# Side-chain requirements of a minibinder against a YceI family protein

The site on this YceI family protein from Rhodospirillales posed a problem of mixed chemistry. Built largely from loops, it placed aromatic and other nonpolar side chains beside carboxylates, a lysine and exposed backbone groups. A binder had to cover the nonpolar surface without stranding the polar groups away from water or a partner.

Target sequence: MKQYLAGLLLALAVAAPALAKTYSVDYSASTVAFAGTHASGPFTGKFGAWQAEIDFDPASLAPSRLKVSFDPASATTGNAMYDGTLPQADWFDVARFPAATFTSTAIAANADGSYTATGQLTIRDVTREISFPFTLSGLDKAPVKATATFPLDRLAFNLGAKSDPKAEWVGQQIQITIDLVASPNS

Starting minibinder, 66 residues: SLEDLKKEMQELLVQVMDKVFADGSMSEEEKKAMVEYLMMLNLATAEMDDPEEVKGINAMLKSMLQ

Folding the sequences together gives this model.
Amino acid sequence: MKQYLAGLLLALAVAAPALAKTYSVDYSASTVAFAGTHASGPFTGKFGAWQAEIDFDPASLAPSRLKVSFDPASATTGNAMYDGTLPQADWFDVARFPAATFTSTAIAANADGSYTATGQLTIRDVTREISFPFTLSGLDKAPVKATATFPLDRLAFNLGAKSDPKAEWVGQQIQITIDLVASPNS
Amino acid sequence: SLEDLKKEMQELLVQVMDKVFADGSMSEEEKKAMVEYLMMLNLATAEMDDPEEVKGINAMLKSMLQ
């Protein structure tokens, strides 16, 4: 009887693989920002509309997934010239490409306690694999805060490639900063 | 060709920008305003479809280099 109950409990403990936990994003406390330089000085901006689907378990990274969709028409810098230019055909081309997307293919833990996300970033008609480090705090209690900062090469995505092919006016490297606040759904 | 005219415009815009930065007689506010104007023209080049418009702008930029 005890051996049967111990065997049954062990079988139940092995019965299902762990699934990644889902998270709800607090969009009011979260930002996706970008920063760069132009000939007249630095600029900063953010996306006003984006959505993230987060399946993440720090104890079981293999099934974990990040999917993010950005509305390029929601990109604002507070400079009327740039905000009028960004949606145009040489830049985001929002009439043809109303969404930019990131879909992770791998999430790995780093020795220093940070993580690396690898995945496919699509902007305009260009898809590229990117990898970036991110840090988490608050995993043992809600809310979880995730932060990431990494560069993107705008010309690799043909952003401004006709009007500024040599990055004479707008810097080629765009710094992406993500501050995300999220809570596990259960 | 329109492409040749646009390439000329981009080269002239960079030359005018360099002249503005080197002009010791301009205030920092004047330099910033001129560079913003030149940057606006450069960002608009992809949308220009009229070679006569581009020729006119190139003539203006050449006069600023003299």
């Amino acid at each position: 009887m005890k051996q049967y109950l111990a065997g049954l409990l062990l079988a139940l403990a092995v019965a299902a693989p762990a699934l990644a936990k889902t998270y709800s994003v607090d969009y009011s406390a979260s930002t996706v920002a970008f920063a760069g330089t132009h000939a007249s000085g630095p600029f900063t901006g953010k996306f006003g509309a984006w959505q993230a689907e987060i399946d993440f378990d720090p104890a079981s990274l293999a099934p974990s997934r990040l999917k993010v969709s950005f509305d390029p028409a929601s990109a604002t810098t507070g400079n009327a010239m740039y905000d009028g230019t960004l949606p145009q055909a040489d830049w985001f081309d929002v009439a043809r490409f109303p969404a930019a997307t990131f879909t992770s293919t791998a999430i790995a833990a780093n020795a220093d306690g940070s993580y690396t996300a690898t995945g496919q970033l699509t902007i305009r008609d260009v898809t590229r694999e990117i990898s970036f480090p991110f840090t988490l705090s608050g995993l043992d209690k809600a809310p979880v805060k995730a932060t990431a900062t990494f560069p993107l090469d705008r010309l690799a995505f043909n952003l401004g490639a006709k009007s500024d092919p040599k990055a004479e006016w707008v810097g080629q490297q765009i710094q992406i900063t993500i501050d995300l606040v999220a809570s596990p759904n259960s | 060709s329109l492409e040749d005219l646009k390439k000329e415009m981009q080269e002239l815009l960079v030359q005018v920008m360099d002249k503005v930065f080197a002009d010791g007689s301009m205030s920092e506010e004047e330099k910033k305003a001129m560079v913003e104007y030149l940057m606006m023209l450069n960002l608009a080049t992809a949308e220009m479809d009229d070679p006569e418009e581009v020729k006119g702008i190139n003539a203006m930029l050449k006069s600023m280099l003299q």

All structures and all changes in binding were predictions, not measurements. The starting binder met the target with two helices, the first contributing Gln10, Leu13, Val14 and Met17, and the second a face running from Val35 to Ala46. Each design was made from the running best and compared with it.

## L38D

L38D sharply decreased predicted affinity and was not kept. In the binder's second helix, Leu38 had rested against target Trp169, whereas the aspartate design could not be placed reliably on the target. A short, charged side chain was probably a poor cover for the indole ring, since burying a carboxylate strips it of water.

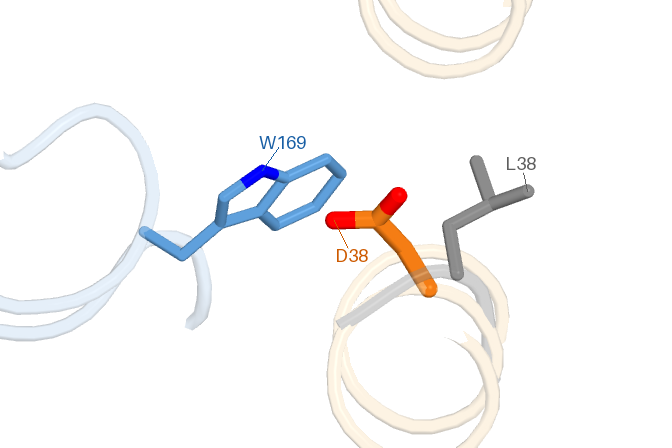
L38D overlaid on the earlier pose, with the old side chain in gray, the new one in orange and target Trp169 in blue. In every panel, a dashed line is a polar contact in that particular model; a bond that most other predictions lack is treated as absent in the text.

## A46P

With A46P, predicted affinity increased greatly, and this design became the running best. Ala46, in the binder's second helix, had contacted only target Asp90. Proline kept that contact and also reached target Lys162 and Ser163. Although proline often disrupts helices, its compact ring appeared to fill the space between these loops.

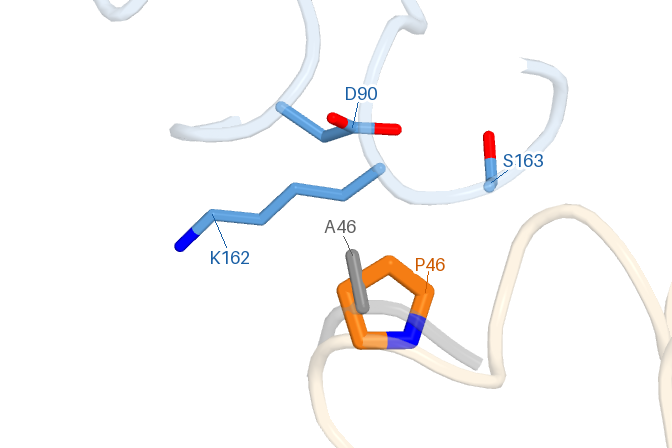
A46P with target Asp90, Lys162 and Ser163.

## V35Y

V35Y caused a large decrease in predicted affinity and was discarded. Val35 of the binder's second helix had sat against target Ala39 and Ser40. Tyrosine retained both, reached target His38 and Trp169, and hydrogen-bonded to the backbone of Ala39 and Trp169. Binder Phe21 also met Ala39. These added contacts did not explain the loss, though accommodating the large ring may have strained the interface.

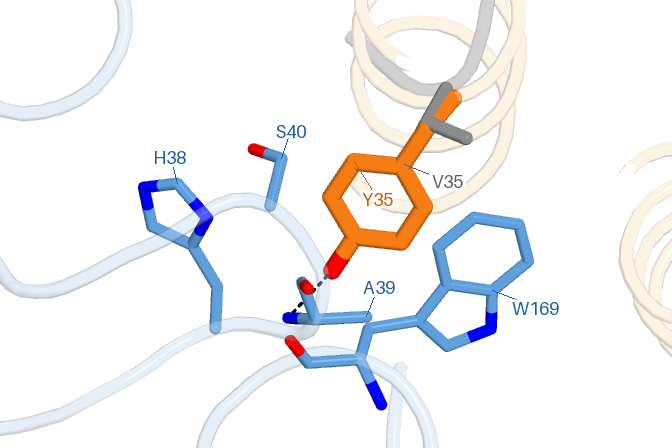
V35Y with target His38, Ala39, Ser40 and Trp169.

## Q10H/P46L

Predicted affinity decreased with Q10H/P46L, and neither edit was kept. Binder Gln10 had hydrogen-bonded to the backbone of target Lys162 and Ser163, but histidine only grazed Ser163. Binder Leu46 retained target Asp90 and Lys162 while losing Ser163.

Elsewhere, binder Met39 and Leu43 parted from target Tyr82 and Trp91, respectively, and binder Asn42 lost its hydrogen bond to target Trp169, although binder Phe21 gained target Ala39. The interface appeared to loosen, but neither edit could be blamed individually.

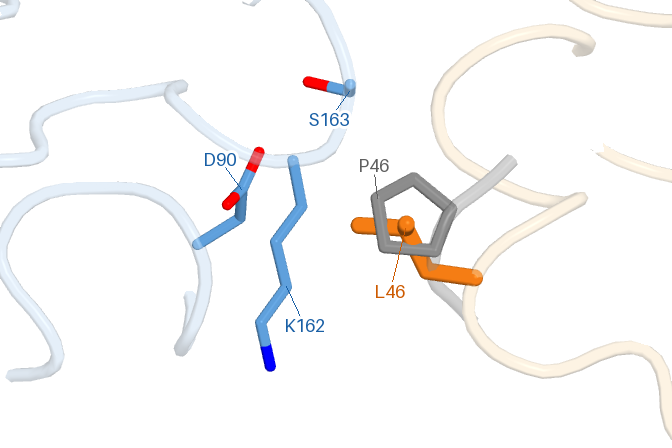
P46L with target Asp90, Lys162 and Ser163.

## V35I

V35I left predicted affinity essentially unchanged, so valine stayed. Isoleucine lay against the same target residues, Ala39 and Ser40. Taken with the tyrosine result, this suggested that the position suited a modest, branched aliphatic side chain, with room for an extra carbon but no reward for it.

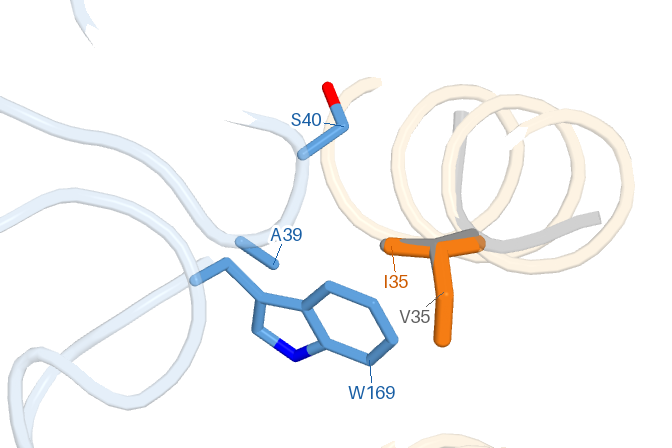
V35I with target Ala39, Ser40 and Trp169.

## L43N

A steep decrease in predicted affinity followed L43N, which was dropped. In the running best, Leu43 of the binder's second helix lay against target Thr85 and Trp91. The asparagine design yielded no dependable model of the complex. Its smaller, polar amide was presumably a poor substitute for hydrocarbon beside the tryptophan.

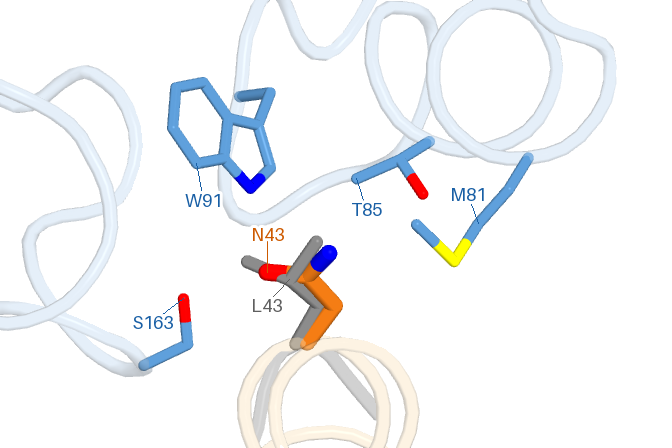
L43N overlaid on the earlier pose, with target Met81, Thr85, Trp91 and Ser163.

## L38K

L38K also decreased predicted affinity greatly, and leucine was retained. Binder Leu38 had covered part of target Trp169, but with lysine the binding arrangement was uncertain. Because both charges had now fared badly here, the likely problem was replacing a nonpolar contact with a charged group of either sign.

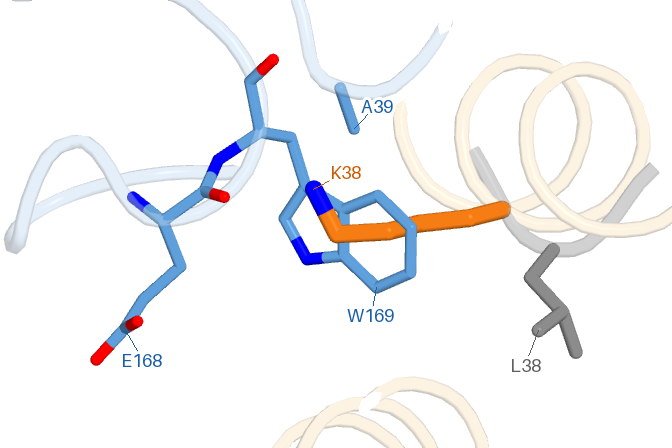
L38K overlaid on the earlier pose, with target Ala39, Glu168 and Trp169.

## E47D

Predicted affinity held steady with E47D, and the running best was unchanged. Glu47 of the binder's second helix had only brushed target Gln88, and the shorter aspartate made no persistent contact. The edit preserved the charge at a peripheral position, which probably explained its lack of effect.

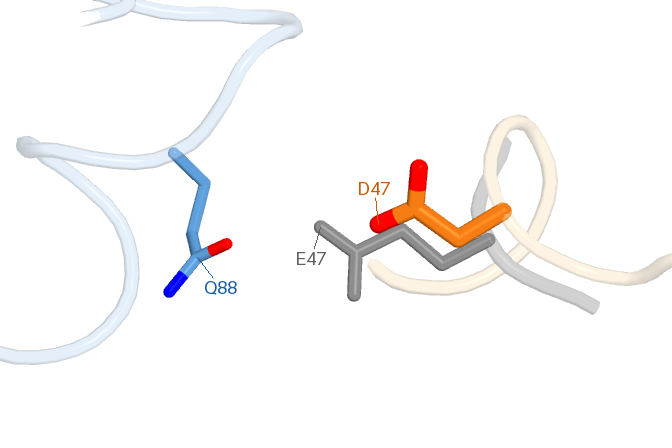
E47D with target Gln88.

## N42G

N42G produced a large decrease in predicted affinity and was set aside. From the binder's second helix, Asn42 had hydrogen-bonded to the backbone of target Ser163 and to target Trp169, while also lying against that tryptophan. With glycine, no trustworthy bound arrangement emerged. Removing the side chain presumably broke this bridge, and glycine's flexibility may also have weakened the helix.

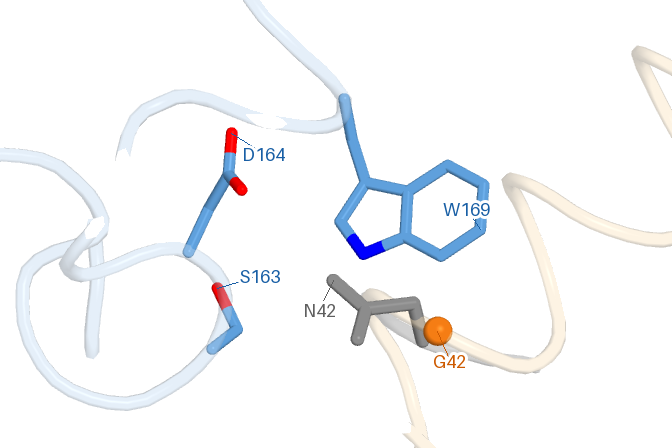
N42G with target Ser163, Asp164 and Trp169.

## L43F

L43F increased predicted affinity and joined A46P in the running best. Phenylalanine preserved leucine's contacts with target Thr85 and Trp91 and extended to target Val170. The larger aromatic side chain probably filled this nonpolar patch more completely, consistent with the poor result for asparagine.

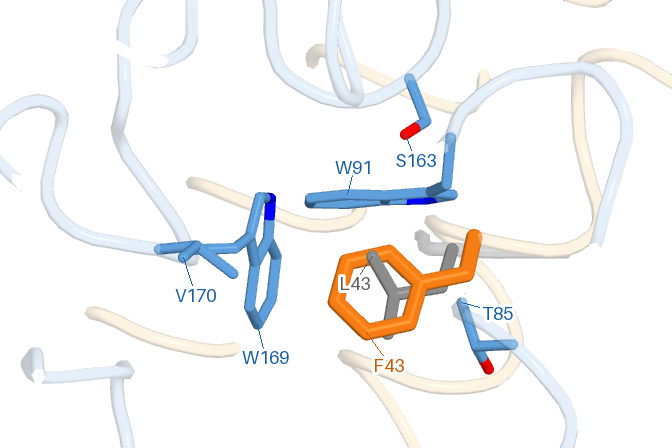
L43F with target Thr85, Trp91, Ser163, Trp169 and Val170.

## M17R/E47D

Predicted affinity increased with M17R/E47D, and both edits entered the running best. In the binder's first helix, Met17 had leaned on target Trp169. Arginine kept that contact and added a salt bridge to target Glu168 and a hydrogen bond to its backbone. Binder residue 47 merely exchanged a glancing contact with target Ala89 for one with Gln88, while binder Leu13 lost contact with Trp169.

Since E47D alone had been neutral in an earlier background, M17R was the likelier source of the gain. Arginine can lay its aliphatic stem along a ring while presenting positive charge to a nearby acid.

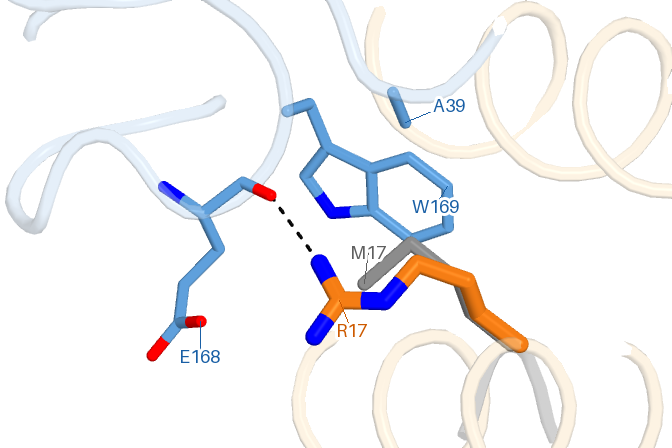
M17R with target Ala39, Glu168 and Trp169.

## E36Y/L38M

The pair E36Y/L38M strongly decreased predicted affinity and was not carried forward. Glu36 of the binder's second helix had skimmed target Ser40, Met81 and Tyr82, and tyrosine settled against the latter two. Binder Met38 contacted target Trp169, as leucine had. The contacts therefore offered no explanation, and the effect of tyrosine's bulk could not be separated from that of methionine's different shape.

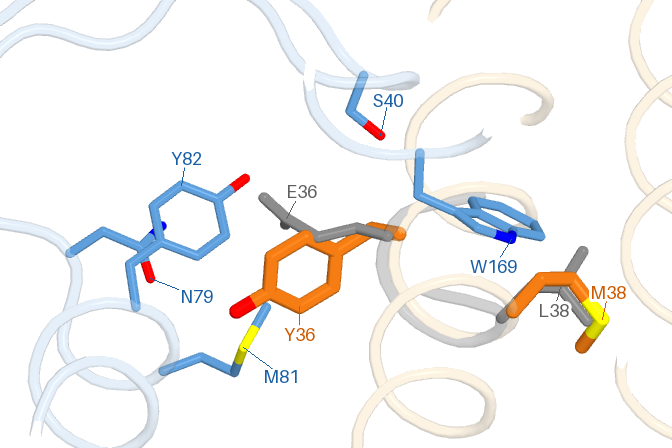
E36Y/L38M with target Ser40, Asn79, Met81, Tyr82 and Trp169.

## N42Q

N42Q decreased predicted affinity, so asparagine remained. In the running best, binder Asn42 hydrogen-bonded to the backbone of target Ser163 and lay against target Trp169, though it no longer hydrogen-bonded to the ring. Glutamine kept both interactions and restored that bond, but binder Phe43 lost target Thr85. The longer side chain may have fitted the gap less well.

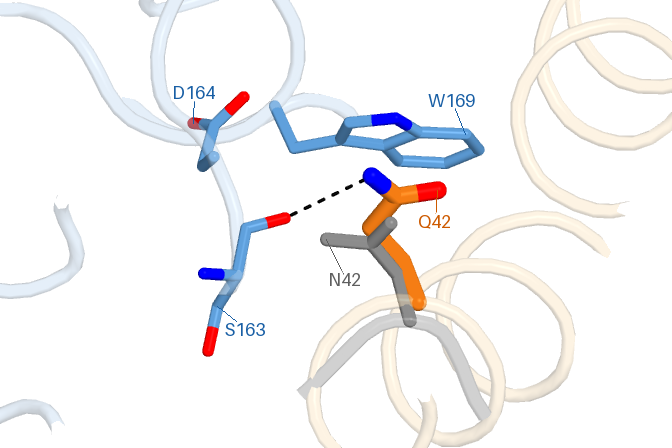
N42Q with target Ser163, Asp164 and Trp169.

## F43T

With F43T, predicted affinity decreased, and phenylalanine was kept. Threonine still touched target Thr85 but no longer reached Trp91 or Val170. Binder Gln10 gained a hydrogen bond to the backbone of target Ser163, and binder Leu13 regained target Trp169. These gains apparently did not offset the loss of nonpolar coverage.

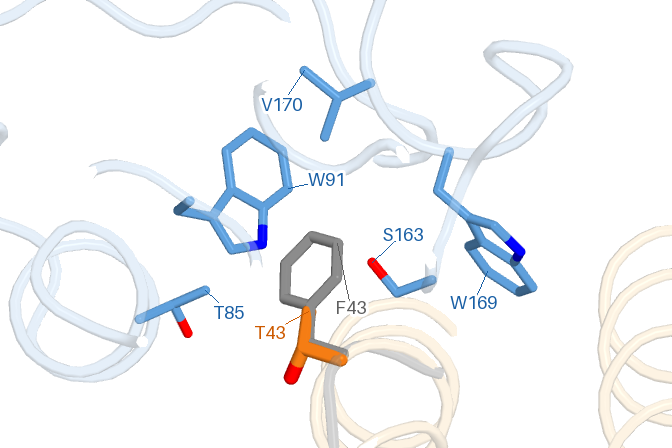
F43T with target Thr85, Trp91, Ser163, Trp169 and Val170.

## E36T

E36T made no appreciable difference to predicted affinity and was not adopted. In place of glutamate's marginal contacts, threonine hydrogen-bonded to target Ser40 through both its side chain and its backbone, and binder Met40 gained target Tyr82. The new bonds may have done little more than replace bonds to water.

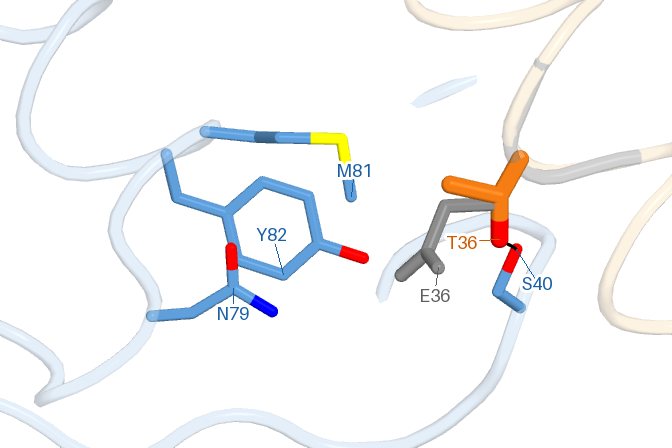
E36T with target Ser40, Asn79, Met81 and Tyr82.

## R17N

Predicted affinity decreased sharply with R17N, which was discarded. Asparagine stayed against target Trp169 but lost both the salt bridge and the backbone hydrogen bond to target Glu168. Binder Met39 picked up a contact with target Ala39. A short, neutral side chain seemed to serve this acidic loop much less well than a long, positive one.

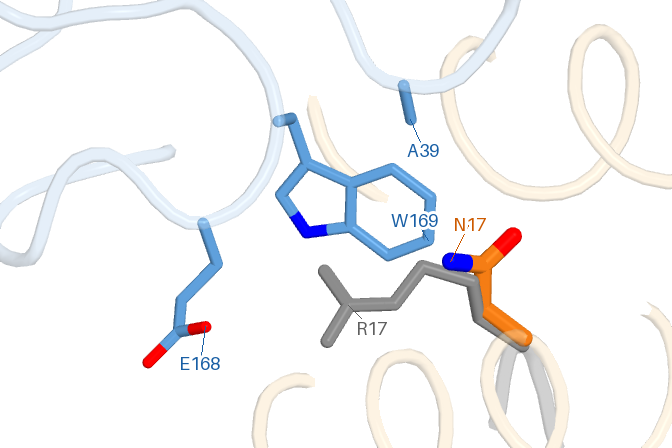
R17N with target Ala39, Glu168 and Trp169.

## N42S

N42S brought a decrease in predicted affinity and was not kept. Serine preserved the hydrogen bond to the backbone of target Ser163 and the contact with target Trp169, and added a hydrogen bond to that tryptophan. Binder Phe43 also reached Trp169. The contacts did not account for the decrease, but losses with both shorter and longer side chains suggested that asparagine's size and shape mattered.

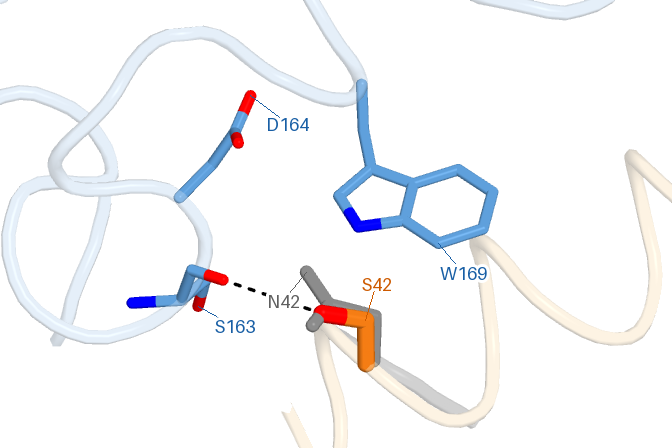
N42S with target Ser163, Asp164 and Trp169.

## R17K

After R17K, predicted affinity was about the same, and arginine stayed. Lysine lay against target Trp169 without arginine's bonds to target Glu168, while binder Leu13 regained Trp169. Those particular bonds thus appeared dispensable. Length and positive charge near the acidic loop, which lysine shared with arginine and asparagine lacked, may have mattered more.

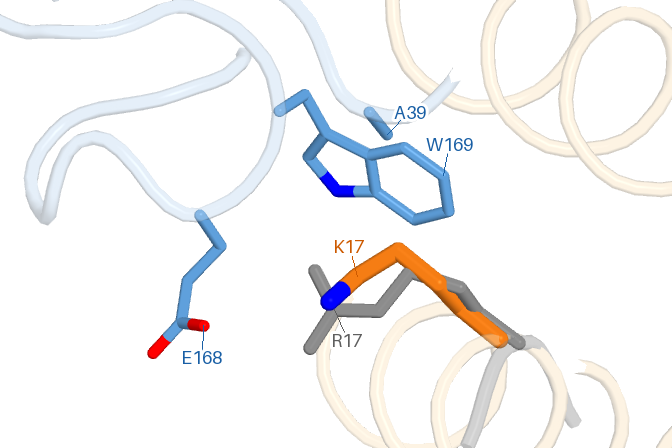
R17K with target Ala39, Glu168 and Trp169.

## M17R/L43F/A46P/E47D

The best design overall carried M17R/L43F/A46P/E47D. Its predicted affinity was far higher than that of the starting design, and its interface was modelled with confidence.

Final sequence: SLEDLKKEMQELLVQVRDKVFADGSMSEEEKKAMVEYLMMLNFATPDMDDPEEVKGINAMLKSMLQ

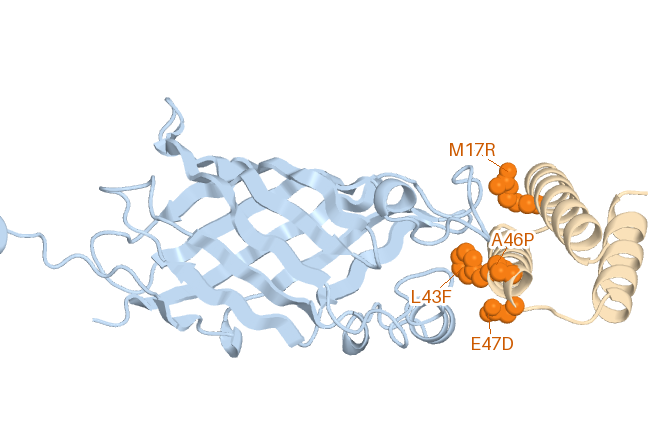
The whole final complex, with the target in pale blue, the binder in pale orange and the side chains of M17R/L43F/A46P/E47D as orange spheres.

## What the predictions favored

The predictions favored a binder that surrounded target Trp169, here with Val14, Arg17, Leu38, Met39 and Asn42. Of the binder residues tried, leucine was preferred at 38, and asparagine at 42, where it linked the tryptophan to the backbone of target Ser163. Position 17 was best served by a long, positive side chain, arginine or lysine, near target Glu168.

Around this center, the favored binder had phenylalanine at 43 against target Thr85, Trp91 and Val170, proline at 46 against target Asp90, Lys162 and Ser163, and valine or isoleucine at 35 against target Ala39 and Ser40. Binder Gln10 supplied a hydrogen bond to the target backbone but was never edited alone. Positions 36 and 47 tolerated threonine and aspartate, respectively.

The predictions argued against charge at binder position 38, a bulky ring at 35, small polar residues at 43, a short neutral residue at 17, and shortening or lengthening the side chain at 42. Q10H/P46L and E36Y/L38M were disfavored as pairs. Extra contacts or hydrogen bonds alone were an unreliable guide to predicted affinity, which appeared to depend more on matching each side chain's size and polarity to its surroundings.